# Mutations in an antibody Fv designed against a halobacterial output domain

The target was a halobacterial output domain-containing protein from Halobacteria.

Target sequence: MTRTDLLTEVVKAVAAADGVEPSAVEPLHEYIDPEVLYRLDGVENDTEWRFTFRYGTHYVTISHDSRVVVDGDFHRSERSA

Starting Fv, numbered sequentially along each chain: VH: EVQLVESGGGLVQPGGSLRLSCAASGLTVSKSEMRWVRQAPGKGLEWVSLINSRGSTYYADSVKGRFIISRHNSKNILYLQMNSLRAEDTAVYFCARGGGTTIRAVWGQGTAVTVSA VL: DIQLTQSPSFLSASVGDRVTITCRASQGINKFLAWYQQKPGRAPKLLIYAAKNLQSGVPSRFSGSGSGTVFTLTISSLQPEDFATYYCQQDSGMPITFGQGTKLEIK

A model of the two together, with the target as the first chain:
């Protein structure tokens, strides 16, 4: 997953959880330095990792296998989205 | 104005269970991020669990699978069900409203739990 | 896990002194840091939230600064009632963590 894809997937997952368009979600940088997410996304795929952070009123979990979980709900981008 | 009052602590044998309660006034538990934090005698603060405003729950690794955080929305009460208690669970347990941003954190007075044979 | 390391762990100072306590996070936590004061036998009391904001009812001699990974709590003129243990806490990432504490004693 590229760095742009990870940030986009996080925003989409939070938008889906709130039932809003991605453009209506609060800016990610207000909650976490995007560089933290970029470093995690750049880790070799054979290294397991998981990171949970605050985004608005949600807790978002991302992991090495490209899963994005919002408040315990699994969210994954669709190919055409 | 805002108050959190814990209850349900006491002496319990290892392997036993207790349910802690936290009665809230001046805030709405179901619309808040609520936390349990404990402090063993002479030790620092340790986060135990939280339930966010959407009902999702999170646990420290040390209590995962043994403790269950829950709430009763109409009674405005937060609960911590503690099962399979161990000596290392001995602590004062605090109920708190989280809010490391613009929301004021509020803490209860704590309730003591002692796990001893 | 996000580790918070406070320095110093123990501090002895005189009334009227300026005291600074530092909290270092093992990764960026933005502004999601709080400072607490705890006196023996009591619940923690919020002093500073979101790194820099003074909680209502807390004396103006307390201030917070920093963002990202390094944060400070400053007491500009130490008073006898400031004898306590001070904790930093982050809730940027899970698990929520506290610093190990700084015990402040009055000489």
């Amino acid at each position: 997953m590229t760095r742009t894809d990870l940030l986009t997937e996080v925003v989409k997952a939070v938008a889906a959880a709130d039932g809003v368009e991605p453009s209506a979600v609060e800016p990610l940088h207000e909650y976490i330095d995007p560089e933290v997410l970029y470093r995690l996304d750049g880790v070799e795929n054979d290294t397991e990792w998981r990171f949970t952070f605050r985004y608005g009123t949600h807790y978002v979990t991302i992991s090495h296998d490209s899963r994005v979980v919002v408040d315990g709900d699994f969210h994954r981008s669709e190919r055409s989205a | 104005e805002v108050q959190l009052v814990e209850s349900g602590g006491g002496l319990v044998q290892p392997g036993g269970s207790l349910r802690l309660s936290c009665a809230a006034s001046g805030l709405t538990v179901s619309k808040s991020e609520m936390r349990w934090v404990r402090q063993a005698p002479g030790k620092g603060l340790e986060w135990v669990s939280l339930i966010n405003s959407r009902g999702s729950t999170y646990y420290a690794d040390s209590v995962k699978g043994r403790f269950i955080i829950s709430r009763h929305n109409s009674k405005n009460i937060l609960y911590l069900q503690m099962n399979s208690l161990r000596a290392e669970d001995t602590a004062v347990y605090f109920c708190a409203r989280g809010g490391g941003t613009t929301i004021r954190a509020v803490w209860g007075q704590g309730t003591a739990v002692t796990v001893s044979a | 896990d996000i580790q918070l390391t406070q320095s110093p762990s123990f501090l002895s100072a005189s009334v009227g002194d300026r005291v600074t306590i530092t909290c270092r996070a093992s990764q960026g936590i933005n502004k999601f840091l709080a400072w607490y004061q705890q006196k023996p036998g009591r619940a923690p009391k919020l002093l500073i939230y979101a790194a820099k904001n003074l909680q209502s009812g807390v004396p103006s001699r307390f201030s917070g600064s920093g963002s990202g990974t390094v944060f400070t709590l400053t007491i500009s003129s130490l008073q006898p009632e400031d004898f306590a243990t001070y904790y930093c806490q982050q809730d940027s990432g899970m698990p929520i963590t506290f610093g190990q504490g700084t015990k402040l004693e009055i000489k």

All structures and binding outcomes described here were computed predictions, not measurements.

Round 1. Light S92D and M94R were introduced together in CDR-L3. Ser92 had hydrogen-bonded backbone to backbone with target Arg54, while Met94 had done so with target Thr52 and packed against Thr52 and Tyr59. The variant was predicted to be a poorer binder than the starting design, which remained the template. It could not be placed reliably on the target. Charges may have been unwelcome where the backbones paired closely, but neither mutation could be blamed individually.

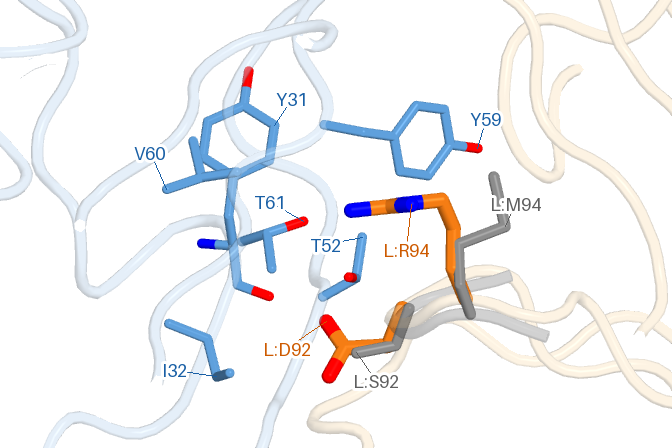
Light S92D and M94R are overlaid on the template's pose near target Tyr31, Thr52 and Tyr59, with old side chains gray, new ones orange and target residues blue. Throughout, dashed lines are the polar contacts of just the one model drawn; a bond that most other predictions lack is treated as absent in the text.

Round 2. Heavy E33M was combined with heavy S56L. Glu33, in CDR-H1, had formed a salt bridge with target Arg54 and had hydrogen-bonded to and rested against target Tyr59. Ser56, in CDR-H2, had lain against target Asp71 and bonded to its backbone. The pair was expected to render the binder less potent than the template and was dropped. No dependable binding mode emerged, plausibly because nonpolar side chains could not replace those polar interactions.

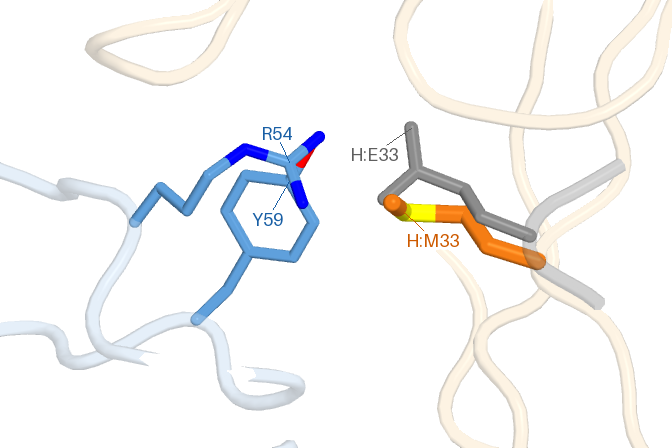
Heavy E33M is overlaid on the template's pose beside target Arg54 and Tyr59.

Round 3. Heavy E33Y was paired with light N30F. Glu33 had engaged target Arg54 and Tyr59, and Asn30, in CDR-L1, had hydrogen-bonded to the backbone of target His29. According to the prediction, this binder should bind less avidly than the template, which was retained. Its position on the target was uncertain. Lost polar interactions or crowding by either ring could have been responsible.

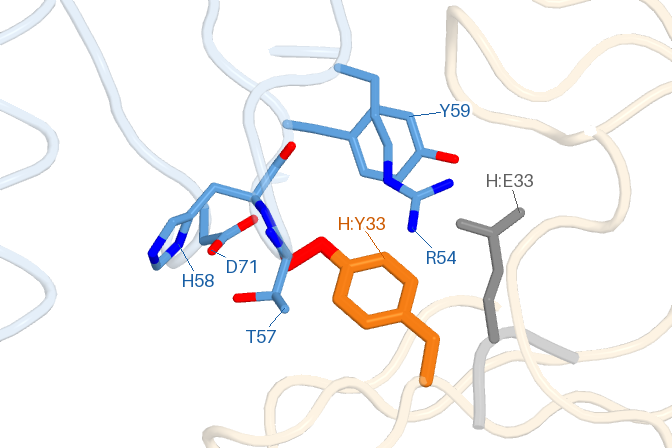
Heavy E33Y is shown with target Arg54, His58, Tyr59 and Asp71.

Round 4. Light F32I and G93R were made together. Phe32, in CDR-L1, had packed against target Tyr31 and Arg54, whereas Gly93, in CDR-L3, had only grazed target Thr52 and Phe53. The result was likely a poorer binder in the model and was discarded. No convincing complex was obtained. Isoleucine lacked the flat face of phenylalanine, and arginine may have been ill suited beside target Phe53, but these effects could not be separated.

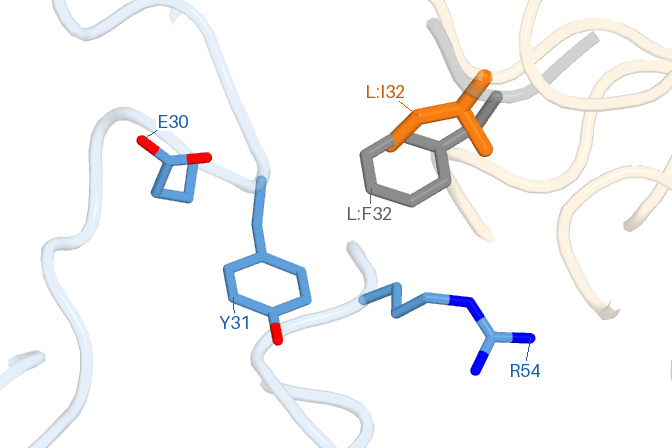
Light F32I is overlaid on the template's pose beside target Glu30, Tyr31 and Arg54.

Round 5. Light G93I was made alone, at the glycine that had scarcely reached target Thr52 and Phe53. It was predicted to make the binder more potent, and the variant became the template. Ile93 packed against target Ile32 and Phe51, and light Asn30 gained contact with target Tyr31. The branched side chain probably covered a hydrophobic patch that glycine had left empty.

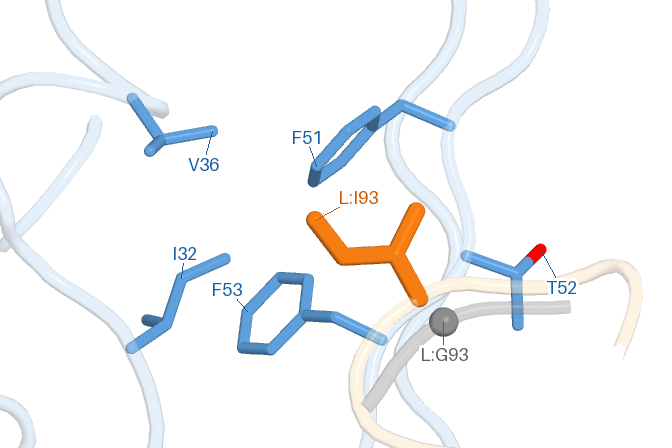
Light G93I is shown among target Ile32, Val36, Phe51, Thr52 and Phe53.

Round 6. Heavy Y58F removed the hydroxyl from a CDR-H2 ring that had rested on target Tyr59. The variant was expected to bind about as avidly as the template, and it was not adopted. Phe58 kept the same contact, suggesting that the ring supplied the interaction and the hydroxyl added little.

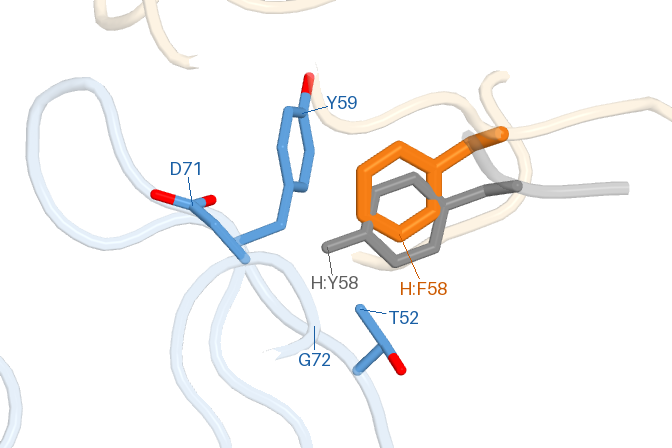
Heavy Y58F is shown with target Thr52, Tyr59, Asp71 and Gly72.

Round 7. Light N30D changed the asparagine that had bonded to the backbone of target His29 and packed against target Tyr31. The prediction was for a far poorer binder, so the template stood. The model found no trustworthy placement. Aspartate had nearly the same shape but could not donate a hydrogen bond, and its charge may have been repelled by nearby target Glu30.

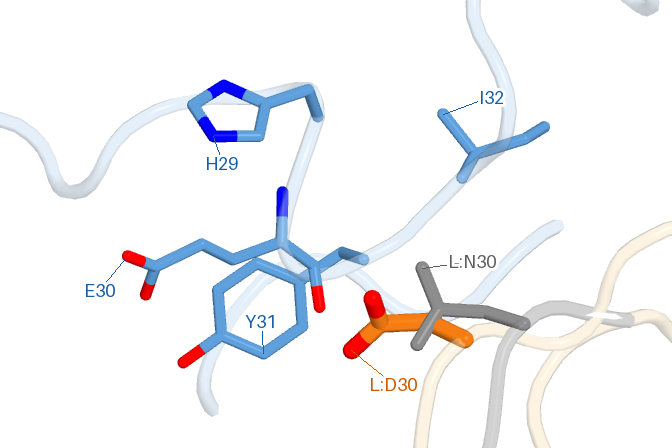
Light N30D is shown with target His29, Glu30, Tyr31 and Ile32.

Round 8. Light G28F placed a ring in CDR-L1, where glycine had only brushed target Val36. It was computed to render the binder less potent and was set aside. Phe28 packed against target Ile32 and Asp33, but the binder shifted. Light Asn30 lost target His29 and Tyr31 and bonded to the backbone of target Glu30 instead, while heavy Tyr58 gained a hydrogen bond to the backbone of target Gly72. The new contacts apparently did not repay the disturbance.

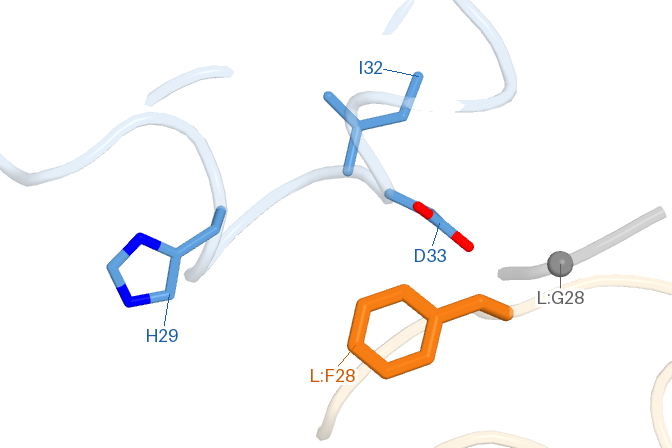
Light G28F is shown with target His29, Ile32 and Asp33.

Round 9. Light N30S shortened the side chain that had reached target His29 and Tyr31. This binder was expected to bind less avidly than the template, which was kept. Ser30 made neither contact and only skimmed target Glu30. Together with round 7, this suggested that the position needed both the reach and the neutral amide of asparagine.

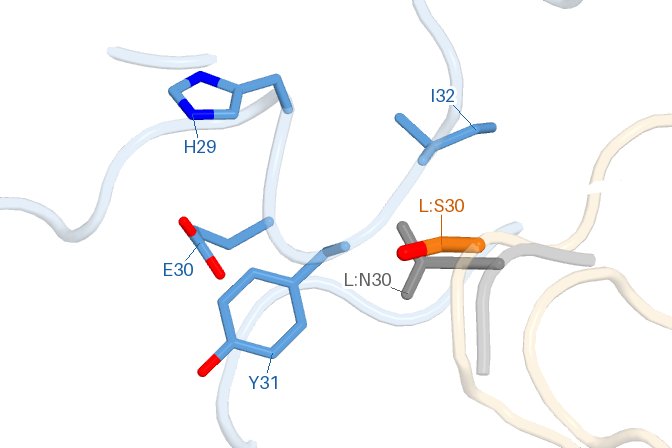
Light N30S is shown with target His29, Glu30, Tyr31 and Ile32.

Round 10. Light F32R replaced the ring that had lain against target Tyr31 and Arg54. The variant was modelled as a far poorer binder and was rejected. It had no well-defined position on the target. Aromatic packing was probably lost, as it may have been with isoleucine in round 4, and the added positive charge may also have repelled target Arg54.

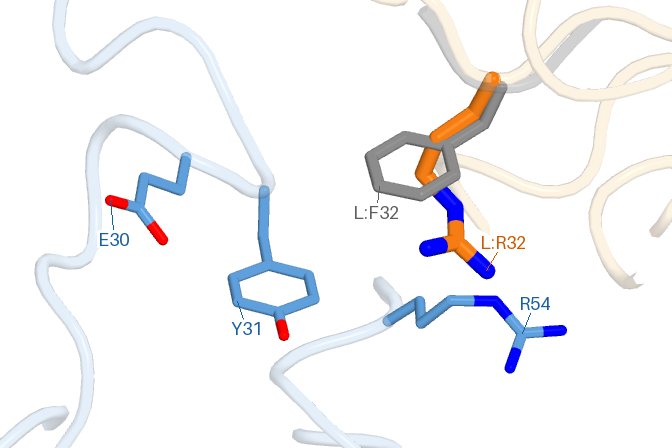
Light F32R is overlaid on the template's pose beside target Glu30, Tyr31 and Arg54.

Round 11. Light M94L altered the residue that had paired with the backbone of target Thr52 and packed against Thr52 and Tyr59. It was predicted to make the binder more potent and was carried forward with G93I. Leu94 made the same contacts, so these did not explain the gain. The less flexible leucine may have settled into the site at a lower entropic cost.

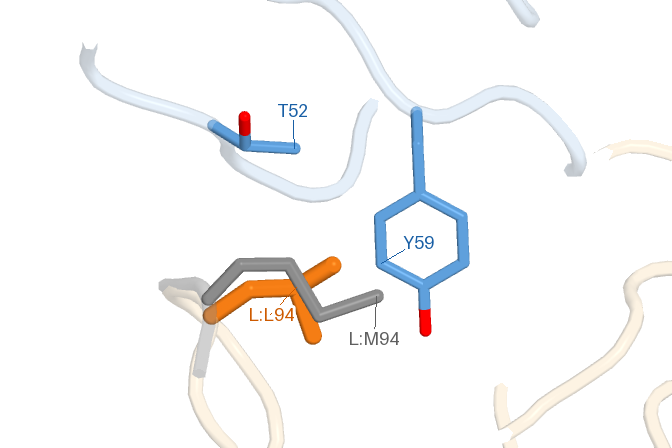
Light M94L is shown with target Thr52 and Tyr59.

Round 12. Light I93S and L94I were introduced together. In this template, Ile93 had packed against target Phe51, and Leu94 against target Thr52 and Tyr59. The variant was expected to bind far less avidly, and neither mutation was kept. Ser93 touched target Phe51 and Phe53, and Ile94 preserved leucine's contacts, including the backbone bond, so no lost partner accounted for the decline. Serine may have buried less nonpolar surface, or isoleucine's branch near the backbone may have fitted poorly.

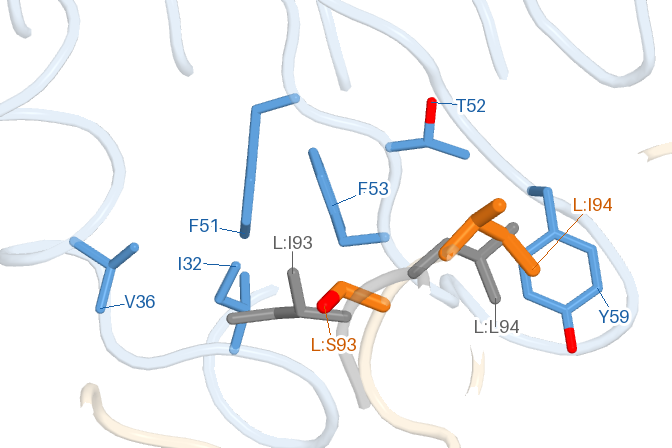
Light I93S and L94I are shown with target Ile32, Phe51, Thr52, Phe53 and Tyr59.

Round 13. Heavy Y58F was combined with heavy G99S. Tyr58 had rested on target Tyr59, and Gly99, in CDR-H3, had made only glancing contact with target Arg54. The computed result was likely a better binder, and both mutations entered the template. Phe58 packed against target Tyr59 and Asp71, while Ser99 had no persistent target contact. Y58F alone had been about neutral on an earlier template, so serine may have helped indirectly, perhaps by restraining its loop, but G99S was never tested alone.

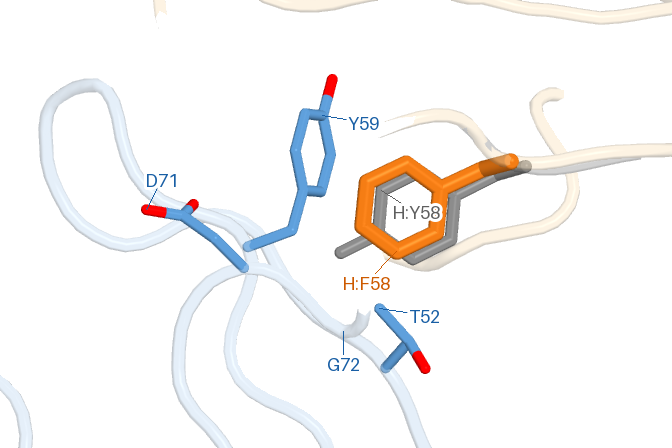
Heavy Y58F is shown beside target Thr52, Tyr59, Asp71 and Gly72.

Round 14. Light L94A trimmed the side chain that had packed against target Thr52 and Tyr59. It was predicted to render the binder much less potent, and leucine was retained. Ala94 kept the backbone bond and packing with Thr52 and touched target Phe74, but lost Tyr59. A methyl group was probably too small to fill the space occupied by leucine, methionine or isoleucine.

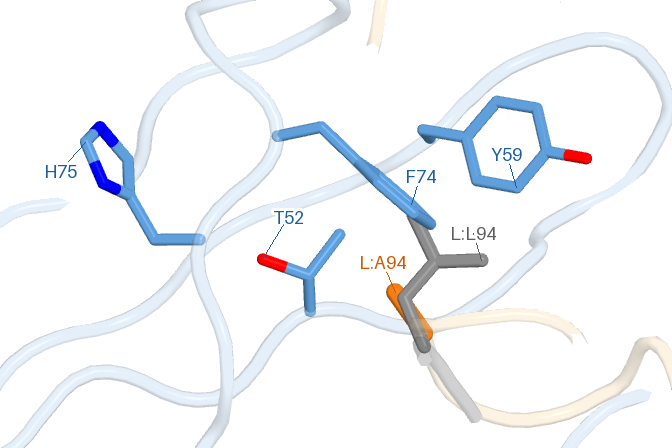
Light L94A is shown with target Thr52, Tyr59, Phe74 and His75.

Round 15. Heavy E33W replaced the glutamate that had formed a salt bridge with target Arg54 and a hydrogen bond with target Tyr59. The binder was expected to bind far less avidly than the template, which stayed unchanged. No reliable complex was modelled. As with methionine and tyrosine in rounds 2 and 3, the carboxylate was gone, and this single mutation supported the inference that the site needed it. The bulk of tryptophan may have added to the cost.

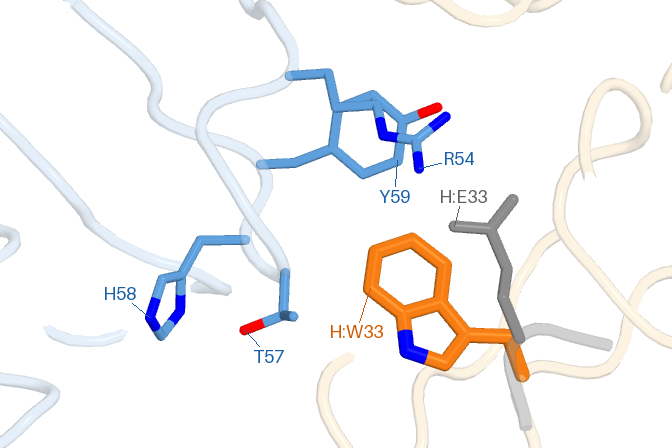
Heavy E33W is shown with target Arg54, Thr57, His58 and Tyr59.

Round 16. Light D91E and S92P were made together in CDR-L3. Asp91 had held target Arg54 through a salt bridge and a backbone hydrogen bond, and Ser92 had paired with that arginine's backbone. The variant was predicted to be a far poorer binder and was dropped. Glu91 kept the salt bridge but lost the hydrogen bond, while Pro92 kept the backbone pairing. Light Phe32 gained contact with target Glu30, but light Asn30 lost target Tyr31, and heavy Arg54 lost a bond to the backbone of target Thr57. The longer acid, the rigid proline or both may have distorted the loop.

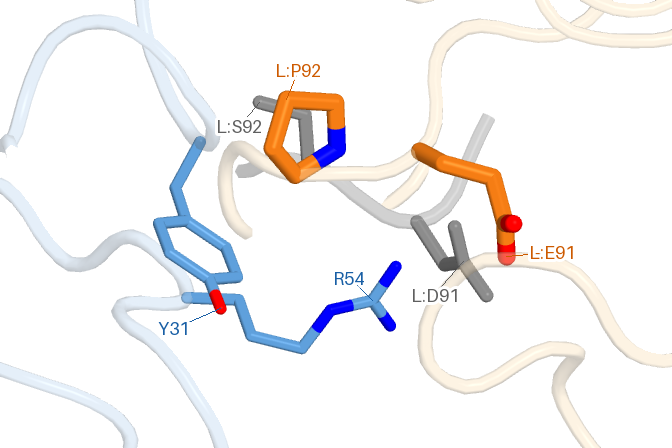
Light D91E and S92P are shown with target Tyr31 and Arg54.

The best design was the template from round 13, carrying light G93I and M94L and heavy Y58F and G99S. It was predicted to bind far better than the starting design, with moderate confidence in the modelled interface.

Final sequence: VH: EVQLVESGGGLVQPGGSLRLSCAASGLTVSKSEMRWVRQAPGKGLEWVSLINSRGSTFYADSVKGRFIISRHNSKNILYLQMNSLRAEDTAVYFCARGSGTTIRAVWGQGTAVTVSA VL: DIQLTQSPSFLSASVGDRVTITCRASQGINKFLAWYQQKPGRAPKLLIYAAKNLQSGVPSRFSGSGSGTVFTLTISSLQPEDFATYYCQQDSILPITFGQGTKLEIK

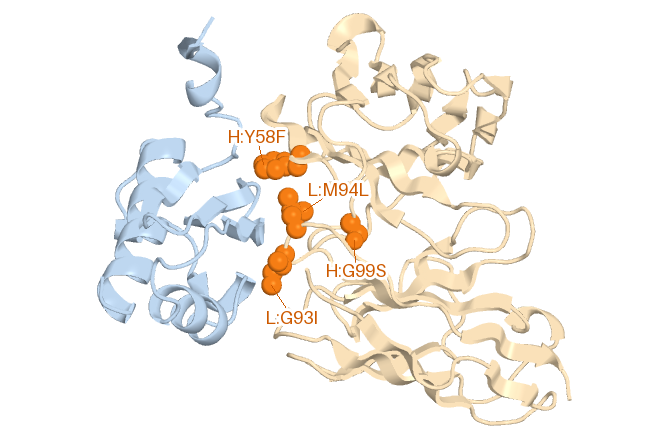
The final complex is shown with the target pale blue, the binder pale orange and side chains that differ from the start as orange spheres.

The predictions favored a binder that surrounded target Arg54 with acids at heavy 33 and light 91, an aromatic ring at light 32, and backbone pairing from light 92. Along the same target strand, they favored nonpolar side chains of suitable shape: isoleucine at light 93 against Phe51, and leucine at light 94 against Thr52 and Tyr59. Target Tyr59 also took a ring at heavy 58, with no apparent need for a hydroxyl, and target His29 and Tyr31 were best served by asparagine at light 30. Heavy Leu50 on target Tyr59, heavy Asn52 and Ser56 on target Asp71, and heavy Arg54 on target Asp18 and Asp71 completed the main contacts, although none was varied alone. The predictions disfavored replacing the acid at heavy 33, placing a positive charge at light 32 or a negative one at light 30, shortening light 30 or 94, and adding a bulky ring at light 28.